The target is a DUF4177 domain-containing protein from Desulfobulbales.

Target sequence: MKIIIGIFQNKEEVTKFHKYRMLDISSLTEVGPFFSKNQALSWMKELHSQIDNSEVAYIPENGDSKLKWYGFTFEE

Starting nanobody, numbered sequentially along the chain: EVQLVESGGGLVQAGGSLRLFCAASGFTVSSYIMAWLRQAPGKRREWVALILTSGSTYYADSVKDRFTISRDNAKNTVSLQMNSLKPEDTAIYFCARGIIDERDLWGQGTQVTVSS

Here is the predicted structure of the unmutated complex.
Amino acid sequence: MKIIIGIFQNKEEVTKFHKYRMLDISSLTEVGPFFSKNQALSWMKELHSQIDNSEVAYIPENGDSKLKWYGFTFEE
Amino acid sequence: EVQLVESGGGLVQAGGSLRLFCAASGFTVSSYIMAWLRQAPGKRREWVALILTSGSTYYADSVKDRFTISRDNAKNTVSLQMNSLKPEDTAIYFCARGIIDERDLWGQGTQVTVSS
């Protein structure tokens, strides 16, 4: 079982991503809020380092400094 | 063998406080992301709080400023101090290591019931 990890600001990003990757929405776990992209990245990097069979699969190119950040995982 | 055992749950009136404990064996809690989650009847399991290896803590909006996650490295335990409890906090509370949805890295849970 592979763990798919990402960070996001808007729920629509997760909806689009899971359909694009054909991931099972029932395996979705969300965490947050994080109050900066760097906080979300710190969580993501720690989780990735602790799970041998995992992939960092989604990081938005741009962020809105007015919005909070969240993390997600899926099982593939 | 990796094992997590939760304790400290019980019945409390709204506005009250409880402290939950998670005793870990088979690994060092300070080397992993540790988390608390909860599941109310008929609802999906919901993340509550986490602590990074650095000691940084993060909380779901529903519990922020009322709950505090902490770690005692000497005792190899994680705890959750819950203040200003509401009936909506009624759930089974689980301690988890790293992978939030992986049952083998979760305790059996401890029931918290908040009466109005």
């Amino acid at each position: 079982m592979k763990i798919i990890i990402g960070i996001f600001q808007n729920k629509e990003e997760v909806t689009k991503f899971h359909k694009y990757r054909m991931l099972d929405i029932s395996s979705l776990t969300e965490v947050g809020p994080f109050f900066s992209k760097n906080q979300a990245l710190s969580w993501m990097k720690e989780l990735h380092s602790q799970i041998d069979n995992s992939e960092v699969a989604y990081i938005p190119e741009n962020g809105d400094s007015k919005l909070k950040w969240y993390g997600f995982t899926f099982e593939e | 063998e990796v094992q997590l055992v939760e304790s400290g749950g019980g019945l409390v009136q709204a506005g009250g406080s409880l402290r939950l404990f998670c005793a870990a064996s088979g690994f060092t809690v300070s080397s992993y992301i540790m988390a608390w989650l909860r599941q109310a009847p008929g609802k999906r399991r919901e993340w509550v709080a986490l602590i990074l290896t650095s000691g940084s803590t993060y909380y779901a909006d529903s519990v922020k400023d009322r709950f505090t996650i902490s770690r005692d490295n000497a005792k190899n335990t994680v705890s959750l101090q819950m203040n200003s409890l509401k009936p909506e906090d009624t759930a089974i509370y689980f301690c988890a290591r790293g992978i939030i949805d992986e049952r083998d890295l979760w305790g059996q849970g401890t029931q918290v019931t908040v009466s109005s």

None of these binders has been made or tested, and all structures and binding effects are predictions.

How does Y32Q, in the binder's CDR1, compare with the starting design?

Result: Predicted affinity is lower, so the start remains the running best. Gln32 lies against the target's Gln50 just as Tyr32 does, and binder Ile33 gains contact there too. The contacts leave the loss unexplained.

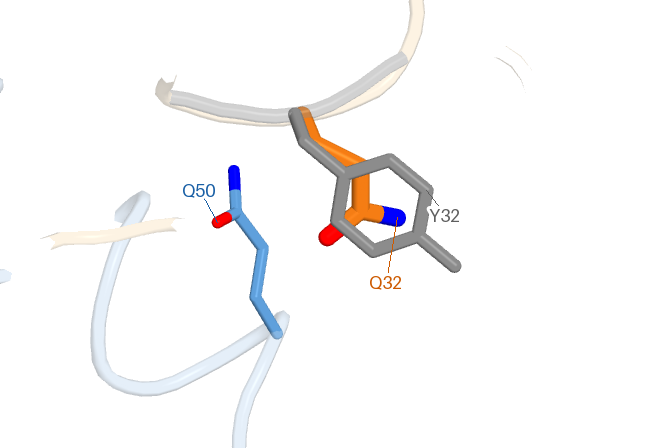
Y32Q beside target Gln50, with the old side chain gray, the new one orange and target residues blue. The close-ups each come from a single predicted structure, whose polar contacts are dashed; only those that persist from model to model count as bonds in the text.

What does T53L do in CDR2?

Result: The mutant ranks far lower and cannot be placed reliably on the target. Thr53 hydrogen-bonds to the target's helical Glu46 through both backbone and side chain. Leucine is bulkier and has no hydroxyl, so it probably disrupts this polar anchor.

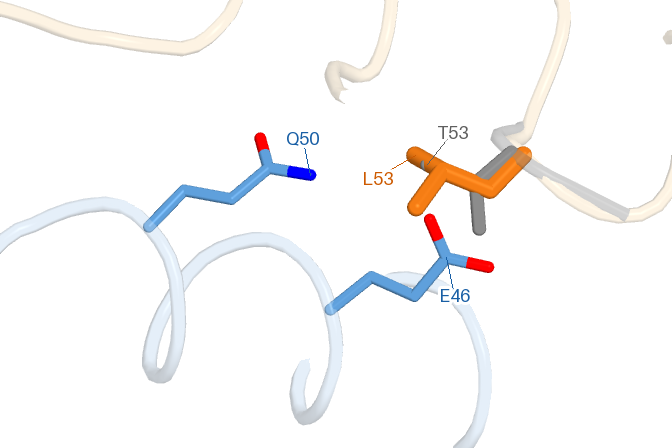
T53L laid onto the earlier pose, near target Glu46 and Gln50.

How do S54T and Y58P, both in CDR2, fare together?

Result: They bring a large predicted loss, with no dependable binding pose. Ser54 only grazes target Glu46, whereas Tyr58 rests on target Phe34 and Gln39. Losing the ring is a plausible cause, but the effects cannot be separated.

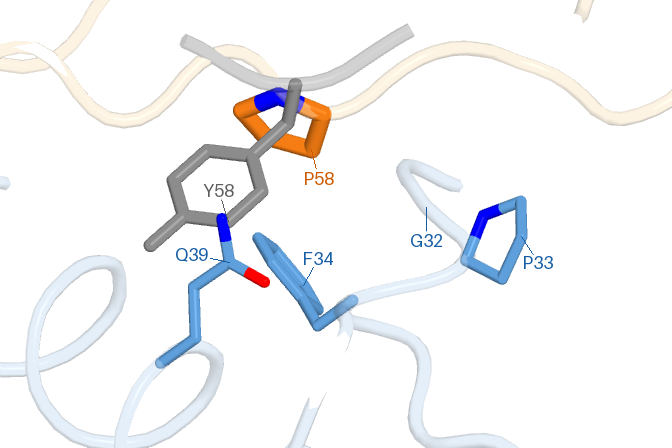
Y58P with target Gly32, Pro33, Phe34 and Gln39.

What happens with G98T in CDR3?

Result: Predicted affinity is higher, and the mutant becomes the running best. Gly98 hardly reaches target Leu47, while threonine settles against target Gln50, apparently using space that glycine leaves empty.

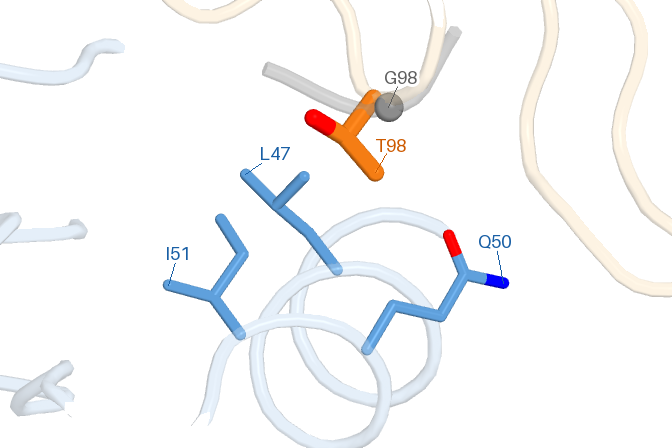
G98T near target Leu47, Gln50 and Ile51.

What comes of combining S31K in CDR1 with L52W in CDR2?

Result: The pair falls far behind in the prediction, and its placement is uncertain. Ser31 merely brushes target Gln50, but Leu52 nestles against target Trp43 and Glu46. Tryptophan may be too bulky there, though the lysine could also be responsible.

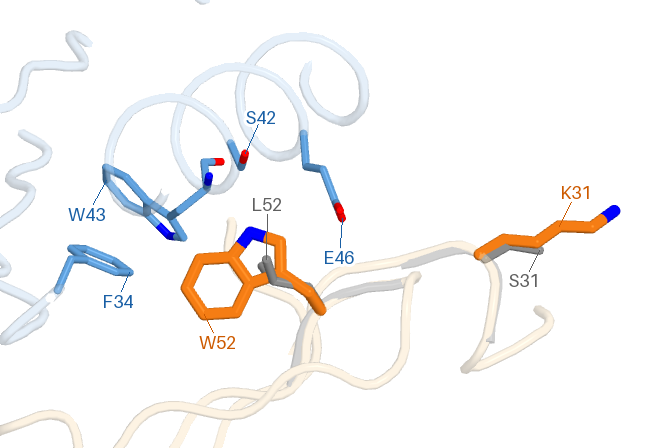
L52W and S31K laid onto the earlier pose, with target Phe34, Ser42, Trp43 and Glu46.

How does the CDR3 charge reversal D101K rank?

Result: It ranks lower. Asp101 sits near the like-charged target Glu75, but lysine forms no salt bridge there, instead hydrogen-bonding to the backbone of target Ser26 and touching Ser27. These contacts look favorable and do not account for the loss.

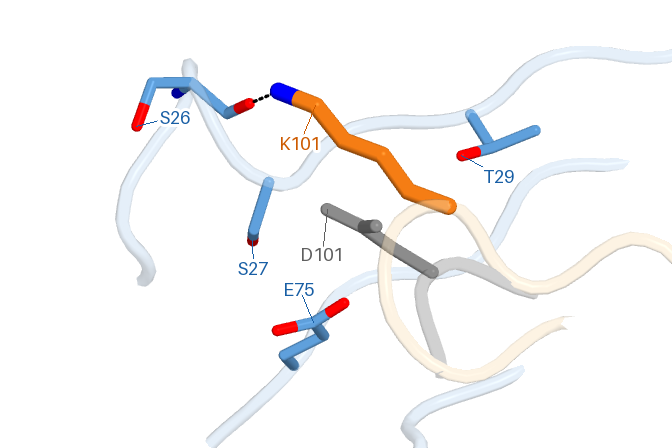
D101K among target Ser26, Ser27, Thr29 and Glu75.

How does the neighboring reversal, E102R, rank?

Result: It comes out ahead in the prediction and is carried forward. Glu102 has no lasting target contact, whereas arginine lies against target Met1 and forms a salt bridge with target Glu75. Binder Asp101 also loses its close approach to Glu75, so better charge matching likely explains the gain.

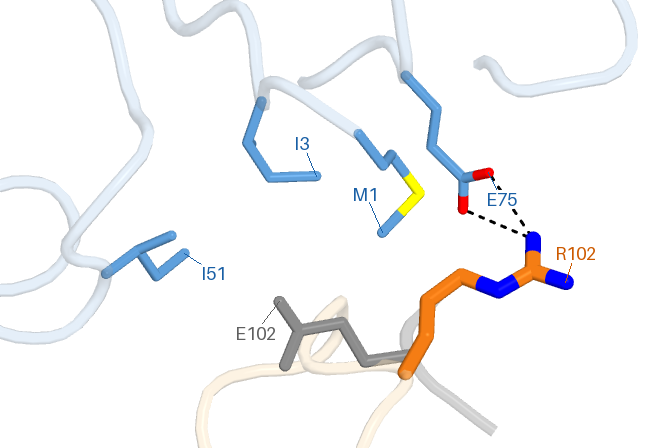
E102R with target Met1, Ile3, Ile51 and Glu75.

What is the effect of L50T in CDR2?

Result: The edit is predicted to destabilize the complex. Leu50 covers target Val31 and Trp43, while the shorter, more polar threonine only skims Trp43. This hydrophobic patch seems to need leucine's reach.

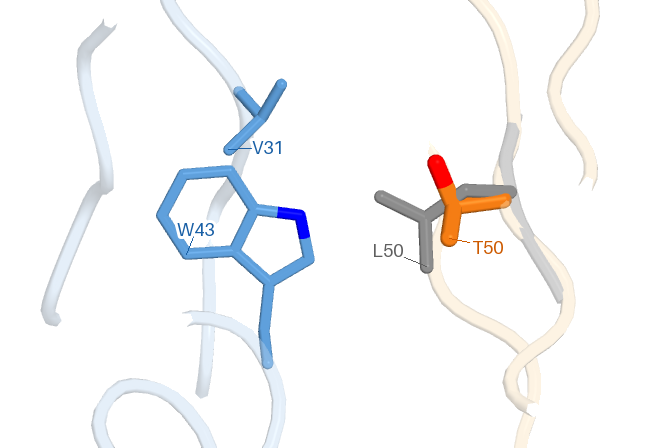
L50T facing target Val31 and Trp43.

Where does T98S, in CDR3, stand against the running best?

Result: It ranks higher and takes over. In the running best, Thr98 now only grazes target Leu47 and Gln50, whereas serine hydrogen-bonds to Gln50. Dropping the methyl group may let the hydroxyl orient better. Binder framework Arg45 also gains a hydrogen bond to target Thr29.

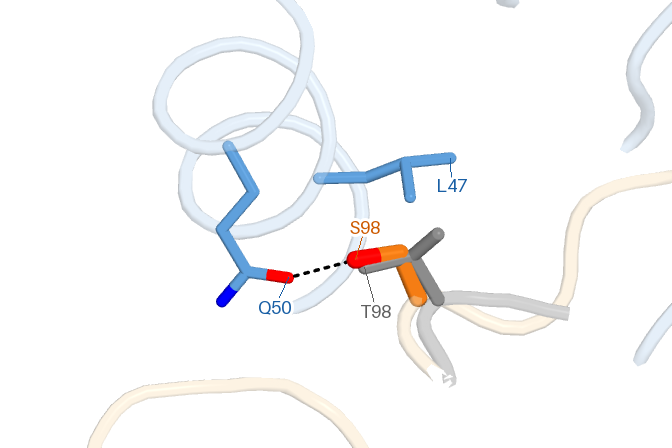
T98S beside target Leu47 and Gln50.

What does Y58L do in CDR2?

Result: Predicted affinity is much lower. Leucine keeps target Phe34 and adds Pro33, but gives up tyrosine's contact with Gln39. Binder Leu50 also loses target Trp43, and the Arg45 hydrogen bond disappears. A broad ring may be needed to seat this part of the binder.

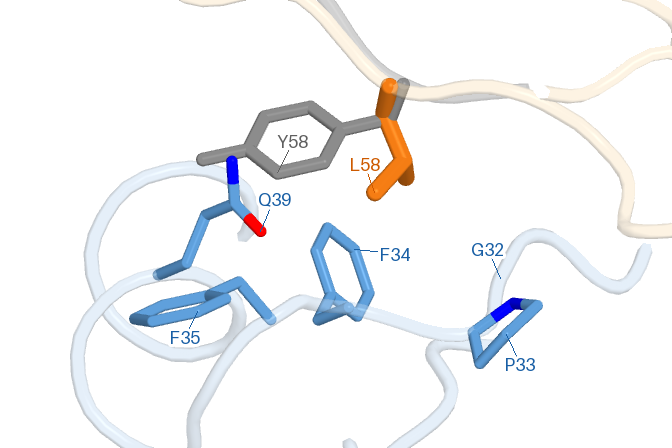
Y58L near target Pro33, Phe34 and Gln39.

How does L52M, also in CDR2, fare?

Result: It yields a predicted gain and becomes the running best. Methionine retains leucine's contacts with target Trp43 and Glu46 and extends to Ser42, although binder Arg45 loses its hydrogen bond. A flexible, unbranched chain may follow the helix surface more closely.

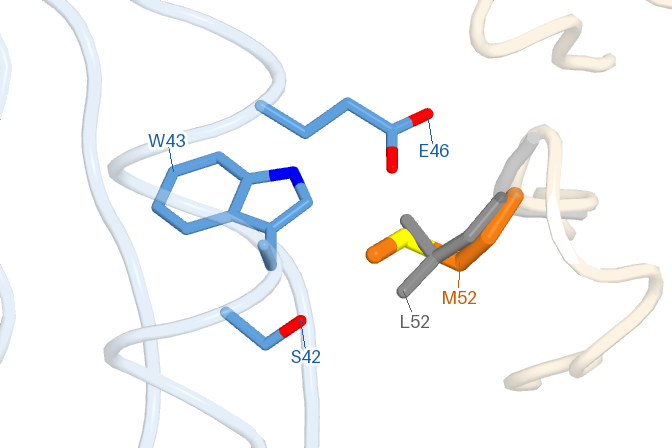
L52M against target Ser42, Trp43 and Glu46.

What follows from T53P in CDR2?

Result: The mutant ranks lower. Proline still touches target Glu46 but, having neither a backbone NH nor a hydroxyl, loses threonine's hydrogen bonds. Together with the leucine mutant, this suggests that nonpolar contact cannot replace them.

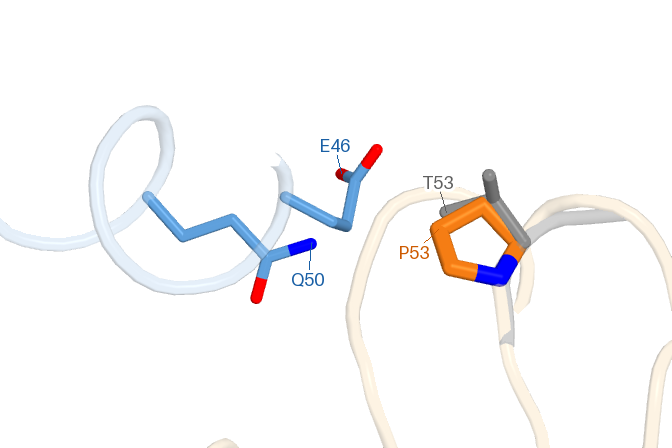
T53P beside target Glu46 and Gln50.

How does S98L, in CDR3, compare?

Result: The predicted loss is large. Leucine contacts target Gln50 and Ile51 but forfeits serine's hydrogen bond. Binder Ile33 also stops resting on Gln50, while binder Ser31 gains a backbone hydrogen bond to it. Since even glycine lacks serine's hydroxyl, bulk may add to the cost by displacing neighbors.

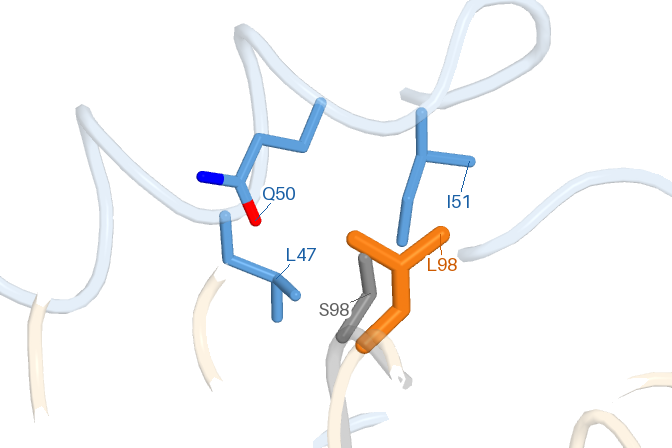
S98L with target Leu47, Gln50 and Ile51.

What happens with I100F in CDR3?

Result: The ranking is about unchanged, and the edit is not kept. Ile100 fits among target Ile3, Leu47, Ile51 and Thr73, whereas phenylalanine only brushes Ile3. Binder Arg45 regains its bond to target Thr29, but it is unclear why the lost packing costs so little.

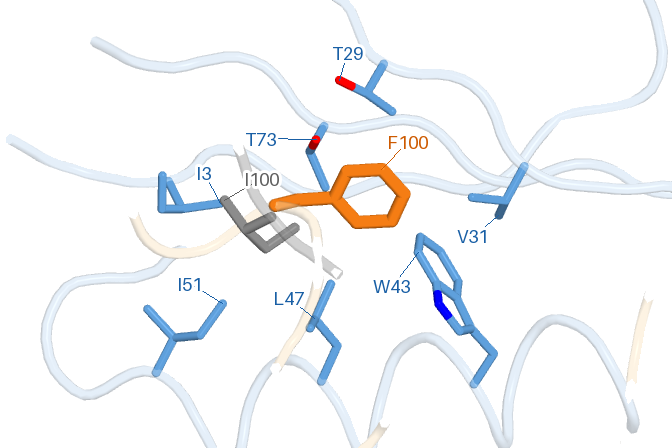
I100F near target Ile3, Leu47, Ile51 and Thr73.

How do I100V and D104S, both in CDR3, perform together?

Result: They are predicted to stabilize the complex, and both join the running best. Valine keeps target Ile3, Ile51 and Thr73 but releases Leu47. Neither aspartate nor serine at 104 touches the target consistently. An easier fit or reduced negative charge could help, but neither edit can be credited alone.

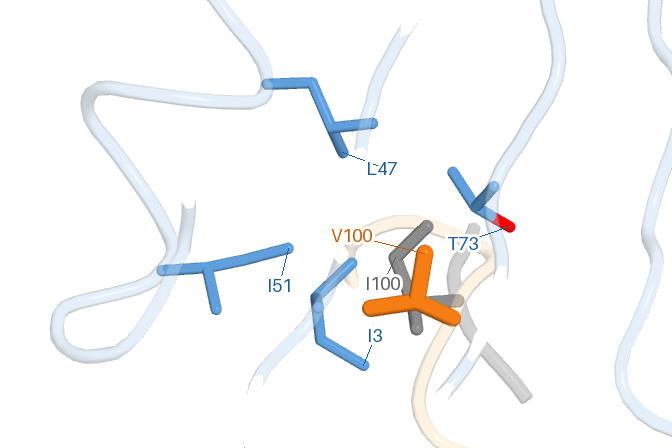
I100V among target Ile3, Leu47, Ile51 and Thr73.

What does the CDR2 reversion M52L do in this background?

Result: Predicted affinity is far lower. Both side chains touch target Trp43 and Glu46, although binder framework Arg44 loses contact with target Ser26. The direction agrees with the earlier preference for methionine, but the contacts do not explain the size of the drop.

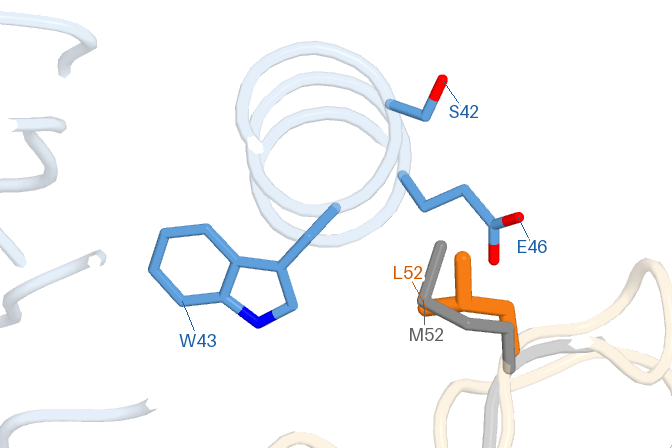
M52L with target Ser42, Trp43 and Glu46.

Where does Y58D, in CDR2, rank?

Result: It ranks much lower. Aspartate still touches target Phe34 and hydrogen-bonds to Gln39, but binder Leu50 loses target Val31. Contacts regained by binder Met52 and Arg102 do not compensate. As with leucine, the missing aromatic surface is the likely cause.

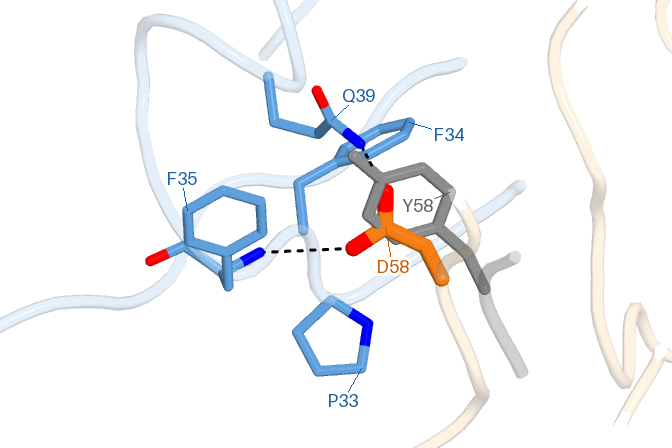
Y58D near target Pro33, Phe34 and Gln39.

What is the effect of I33N in CDR1?

Result: The mutant comes out far behind in the prediction, with no trustworthy pose. Ile33 lies across target Glu46, Leu47 and Gln50, and its backbone hydrogen-bonds to Gln50. Polar asparagine probably cannot supply the hydrophobic contact that holds this loop against the helix.

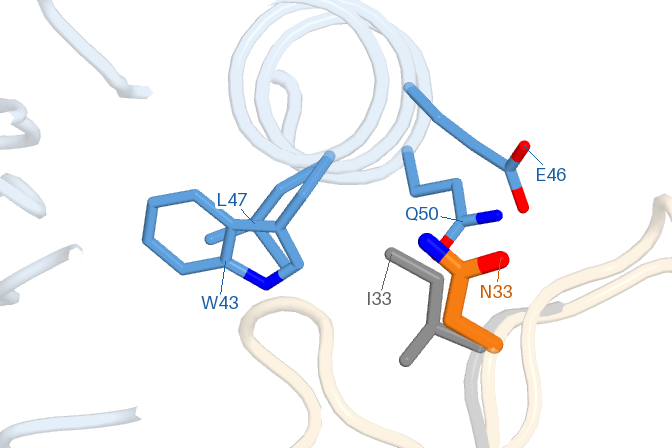
I33N laid onto the earlier pose, near target Trp43, Glu46, Leu47 and Gln50.

The best design overall carries L52M, G98S, I100V, E102R and D104S. It ranks far higher than the start, and its interface is predicted with confidence.

Final sequence: EVQLVESGGGLVQAGGSLRLFCAASGFTVSSYIMAWLRQAPGKRREWVALIMTSGSTYYADSVKDRFTISRDNAKNTVSLQMNSLKPEDTAIYFCARSIVDRRSLWGQGTQVTVSS

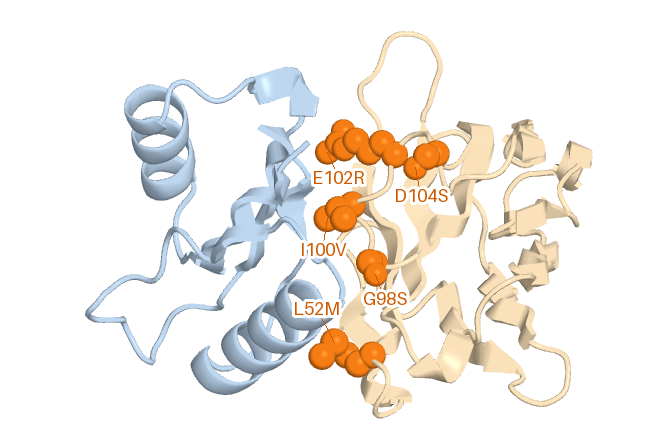
The final complex, with the target pale blue, the binder pale orange and side chains that differ from the start as orange spheres.

What, then, does this target want from a binder?

The predictions favor hydrophobic cover along the target helix bearing Trp43 and Leu47, supplied by binder Ile33, Leu50, Met52 and Ile99. Small hydroxyl side chains suit that helix's polar residues, with binder Thr53 bonding to Glu46 and Ser98 to Gln50. Tyrosine is preferred at binder position 32, against target Gln50, and at 58, against target Phe34 and Gln39.

Binder Val100 fits among target Ile3, Ile51 and Thr73, though this position is more tolerant. Positive charge near target Glu75 is favored at 102 but not at 101, and the Arg102 salt bridge is not a steady feature across the models. Framework residues Arg44, Trp47 and Asp61, never varied here, contact the target between Ile25 and Pro33.

The predictions argue against shorter polar replacements at binder positions 33 and 50, leucine in place of Met52, losing the ring at 58, and nonpolar side chains at 53 or 98.